# Mutating a minibinder against ribosomal protein bS6

The target is small ribosomal subunit protein bS6 from Rickettsia peacockii.

Target sequence: MSFYESVFIIRQDVSLNDIDKIVDDFAKIIKDNNGTIIKKEYWGLRTLAYKIGNNKKGHYYFLGLDITGNVKEELERKMKLNENIIRFLTIQADSISSEPSPILKNQSTENAPVIDVTINN

Starting minibinder: ETIIDKAQREFPKWIILAEKPEKGIVNVDIRRGSRPLILRVPLPEEEGEEEEGKFTDEELKKFLEIVIRFIDKNPNKKLRPKNVTKEEYEKLIQ

All structures and binding effects here, however plausible, are computed rather than measured.

Step 1. The first mutations are T2N+F70E+K77L. The binder's Thr2 rests on target Tyr50, its helix 2 residue Phe70 lies against target Ile115 and Val117, and its loop residue Lys77 has no steady partner. The variant outperforms the start in silico and is carried forward. Asn2 stays on Tyr50, joined by binder Asp57, while Glu70 and Leu77 make no lasting contact. The contacts do not single out a cause.

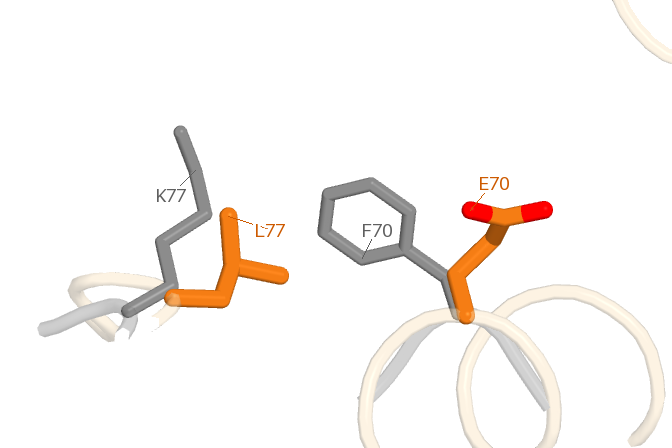
F70E+K77L, with the earlier binder overlaid on the new pose, old side chains gray and new ones orange; target residues, otherwise blue, are too distant to appear. Here and below, any dashes link polar atoms that lie close in one sampled model; the description keeps to bonds found in a majority of the models.

Step 2. I3P+D29L changes Ile3, which meets target Tyr50 from helix 1, and Asp29 in strand 2, which only grazes target Trp43 and Ile103. By the model, the result is far more likely to bind, and both mutations stay. Pro3 keeps Tyr50, and Leu29 settles against Trp43 and Ile103. Binder Leu17 trades Trp43 for target Leu89. Leucine probably suits this hydrophobic patch better than a carboxylate, though Pro3 may also contribute.

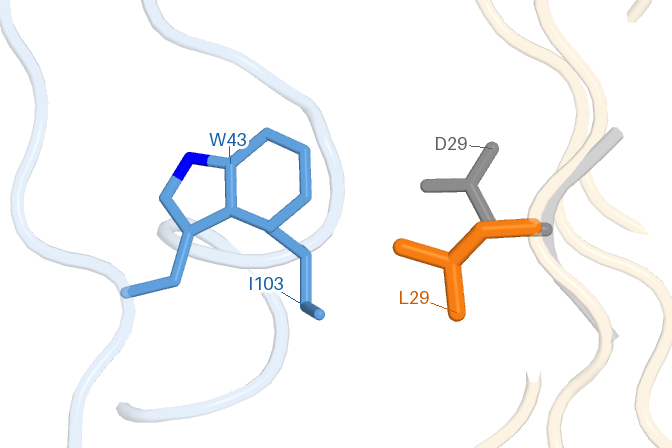
D29L with target Trp43 and Ile103.

Step 3. L43I+L60S+K82Q alters three peripheral binder residues: Leu43 and Leu60 brush target Tyr50, and Lys82 brushes target Ile115. This design underperforms badly in silico and is dropped. It cannot be placed reliably on the target, so contacts offer no explanation. One possibility is that serine at position 60 weakens the packing of helix 2.

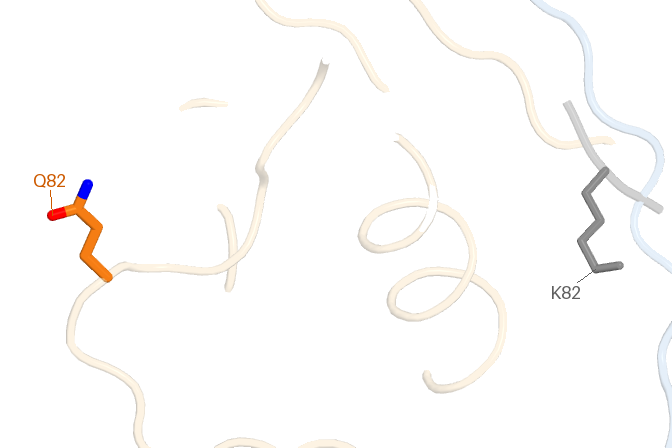
K82Q, with the earlier binder overlaid on the new pose and no target residue near enough to draw.

Step 4. K20E+R80K changes two loop residues. Lys20 lies against target Thr47 and shares a backbone hydrogen bond with it, while Arg80 skims target Ile115. The model rates the variant slightly less likely to bind, so it is set aside. Glu20 keeps the hydrogen bond but loses the packing, the binder shifts, and its Arg31 lets go of target Ser101. Either mutation could carry the small cost.

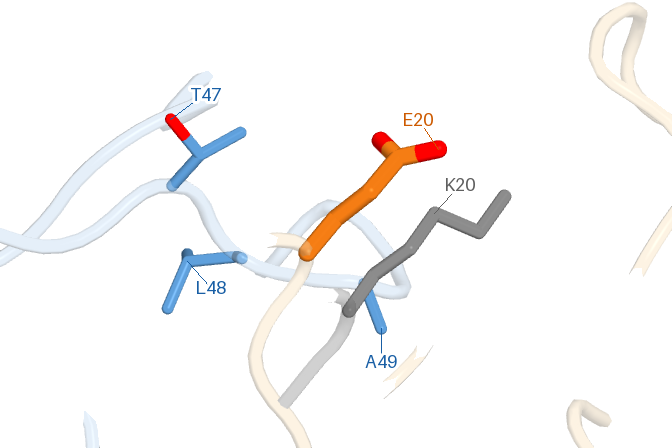
K20E with target Thr47, Leu48 and Ala49.

Step 5. Next comes P36A+K73E. Pro36 in strand 3 sits on target Pro102, and Lys73 in helix 2 has no stable target contact. In silico, the pair outperforms the best design so far and takes its place. Ala36 still meets Pro102, binder Arg32 gains a hydrogen bond to the backbone of target Gln92, and binder Ile66 and Leu92 reach target Ile119. Alanine may fit the strand better than proline, but the charge reversal could matter too.

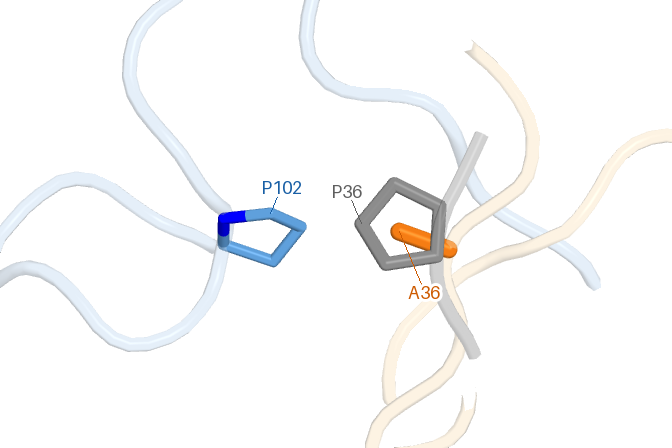
P36A with target Pro102.

Step 6. A36P+E47P+E70F replaces Ala36, the loop residue Glu47 and Glu70, which touch target Pro102, Tyr50 and Ile119, respectively. Binding becomes far less likely, by the model, and the set is discarded. No dependable pose emerges. Since the other two mutations restore starting residues, suspicion falls on Pro47, which may bend its loop unfavorably.

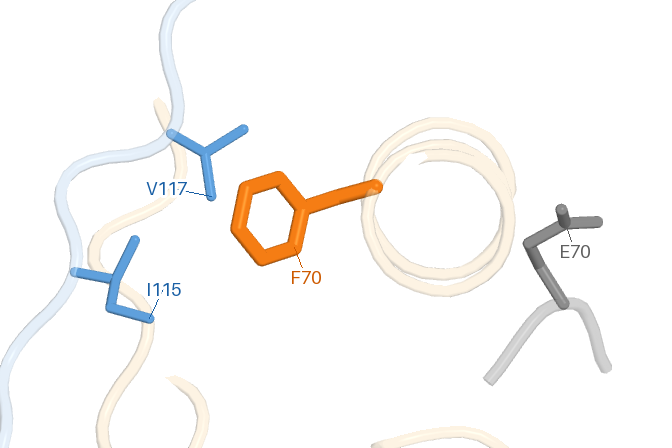
E70F with target Ile115 and Val117, the earlier binder overlaid on the new pose.

Step 7. In D5H+K91S, Asp5 of helix 1 starts with a salt bridge to target Arg87, while Lys91 of helix 3 has no regular partner. The variant underperforms in silico and is not kept. His5 touches and hydrogen bonds to Arg87, but the charge pairing is gone, and binder Arg32 loses target Ile91 and Gln92. A mostly neutral histidine is probably a poorer match for arginine.

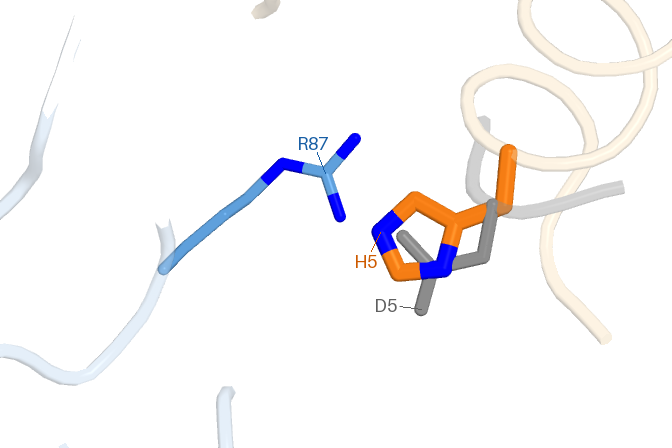
D5H with target Arg87.

Step 8. N2D+I66F+R80E changes Asn2, on target Tyr50, and Ile66 of helix 2, on target Ile119. It also replaces Arg80, which by now lies along target Val114 and Ile115, with a backbone hydrogen bond to the latter. The model finds this design much less likely to bind, and it is dropped. Asp2 adds a salt bridge to target Arg87, Phe66 loses contact, and Glu80 moves to target Val117. The pose shifts, and binder Leu17 leaves target Tyr60 and Leu89, losses that may outweigh the new bridge.

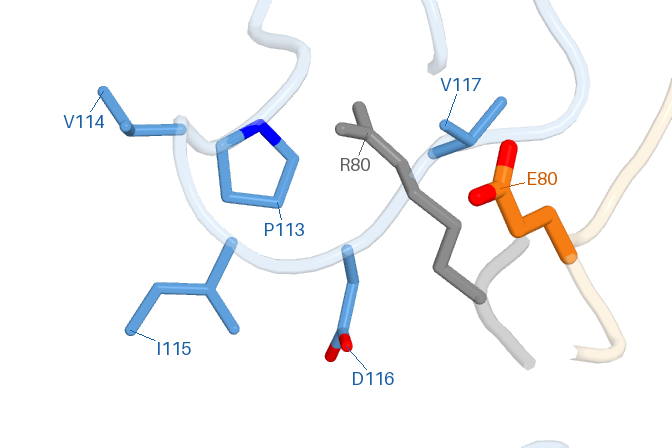
R80E with target Pro113 through Val117.

Step 9. I15W+R32L changes strands 1 and 2. Ile15 nestles among target Glu5, Val7, Leu89 and Ile91, while Arg32 holds target Ile91 and Gln92. The pair underperforms by a wide margin in silico and is rejected. Trp15 swaps Glu5 for target Phe62, Leu32 makes no steady contact, and the shifted binder's Leu29 loses target Trp43. Tryptophan may be too bulky here, though losing Arg32 could be just as costly.

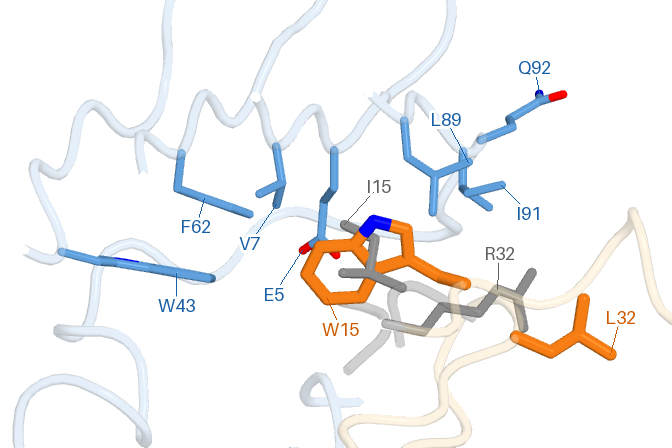
I15W+R32L with target Glu5, Val7, Trp43, Phe62, Leu89, Ile91 and Gln92.

Step 10. L37A+E47L trims Leu37, a strand 3 residue lying on target Ile115 and Val117, and replaces Glu47 beside target Tyr50. By the model, the variant is less likely to bind, so neither mutation stays. Leu47 keeps Tyr50, but Ala37 no longer holds the target. Lost hydrophobic contact with the target's tail is the likelier cause.

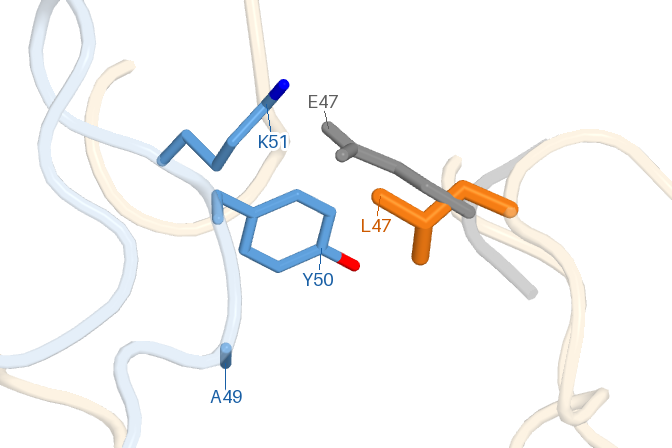
E47L with target Ala49, Tyr50 and Lys51.

Step 11. E70F+R80K revisits Glu70, on target Ile119, and Arg80, on target Val114 and Ile115. In silico it performs about as well as the best design so far, which is retained. Phe70 covers target Val117, Thr118 and Ile119, while Lys80 touches target Pro113 and Ile115 without the backbone hydrogen bond. Gains and losses may cancel, and Phe70 alone seems unlikely to explain step 6.

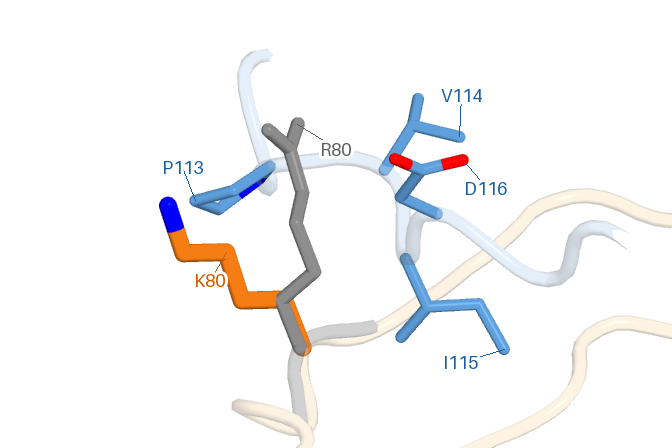
R80K with target Pro113 through Asp116.

Step 12. E19L+P81Y replaces Glu19 of strand 1, salt-bridged to target Arg46, and the loop residue Pro81, next to target Gln107. The design underperforms heavily in silico and is set aside. Leu19 touches target Arg46, Tyr60 and Ile103, and Tyr81 hydrogen bonds to target Pro102, Asn106 and Ile115. These additions apparently cannot offset losing the salt bridge and binder Ala18's backbone hydrogen bond to Tyr60.

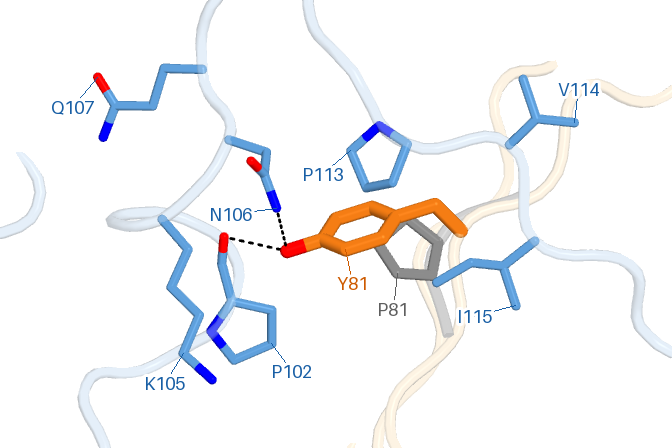
P81Y with target residues including Pro102, Asn106, Gln107 and Ile115.

Step 13. L43W+L60M+K91Q changes Leu43 in a loop and Leu60 in helix 2, both just within reach of target Tyr50, along with the unpartnered Lys91. The model finds binding about equally likely, and the mutations are not adopted. Trp43 of the binder now leans on Tyr50 while its Glu47 lets go, perhaps an even trade. Met60 and Gln91 have no steady target contact.

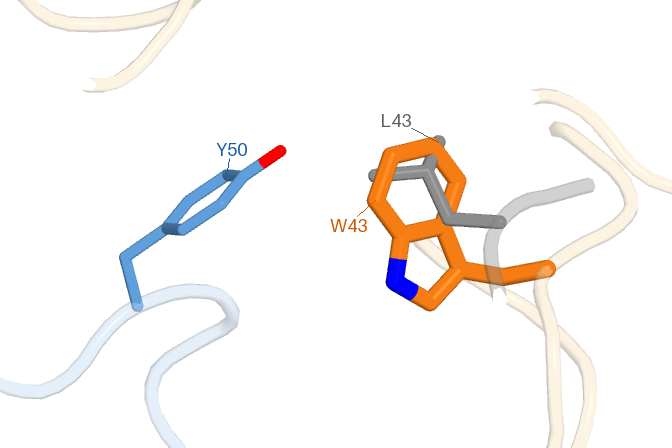
L43W with target Tyr50.

Step 14. A18I+R80Y changes Ala18 in strand 1, whose backbone hydrogen bonds to target Tyr60, and Arg80, on target Val114 and Ile115. The result is far less likely to bind, by the model, and is discarded. In a shifted pose, Ile18 meets target Ala49 and Tyr50 instead, and Tyr80 only skims the target's tail. The loss of both backbone hydrogen bonds is a plausible reason.

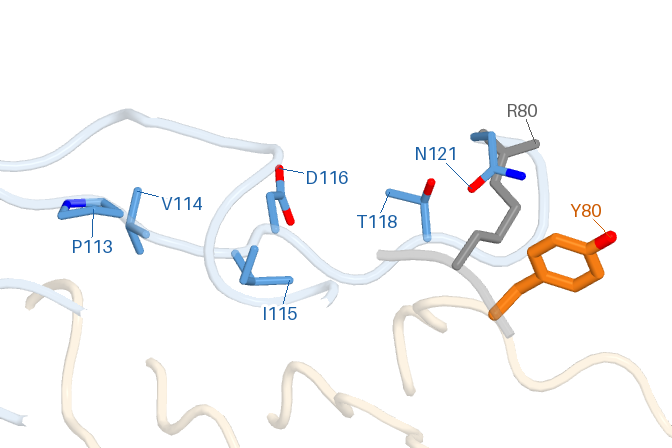
R80Y with target Pro113 through Asp116, Thr118 and Asn121.

The best design overall comes from step 5. It carries T2N+I3P+D29L+P36A+F70E+K73E+K77L, far outperforms the start in silico, and has a confidently predicted interface.

Final sequence: ENPIDKAQREFPKWIILAEKPEKGIVNVLIRRGSRALILRVPLPEEEGEEEEGKFTDEELKKFLEIVIREIDENPNLKLRPKNVTKEEYEKLIQ

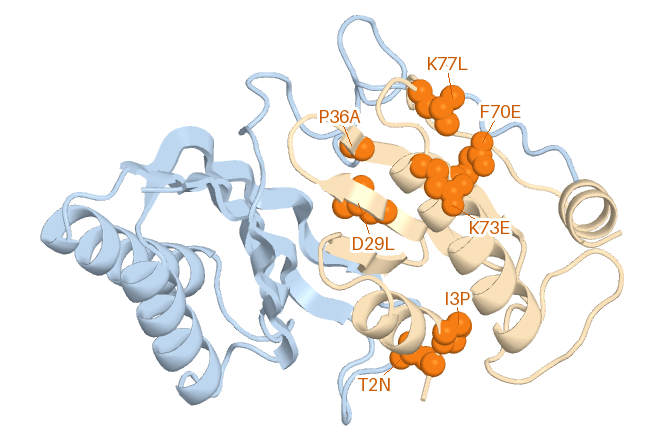
The final complex, with the target pale blue, the binder pale orange and side chains that differ from the start as orange spheres.

Because mutations always come in groups here, individual preferences are inferences. The predictions favor moderately sized hydrophobic side chains on the binder's strands: Ile15 and Leu17 over target Val7 and Leu89, Leu29 on target Trp43, and Leu37 on target Ile115 and Val117. Around these, they favor acidic binder residues at 5 and 19, facing target Arg87 and Arg46, and binder Arg32 reaching target Gln92. Alanine suits binder positions 18 and 36, and position 80 appears to prefer arginine or lysine.

The predictions argue against bulk at binder positions 15 and 18, proline at 47, serine at 60, and trading salt bridges for extra packing. Every large setback with an interpretable pose also separates binder Leu17 from target Leu89, which suggests preserving that contact before adding new ones at the edges.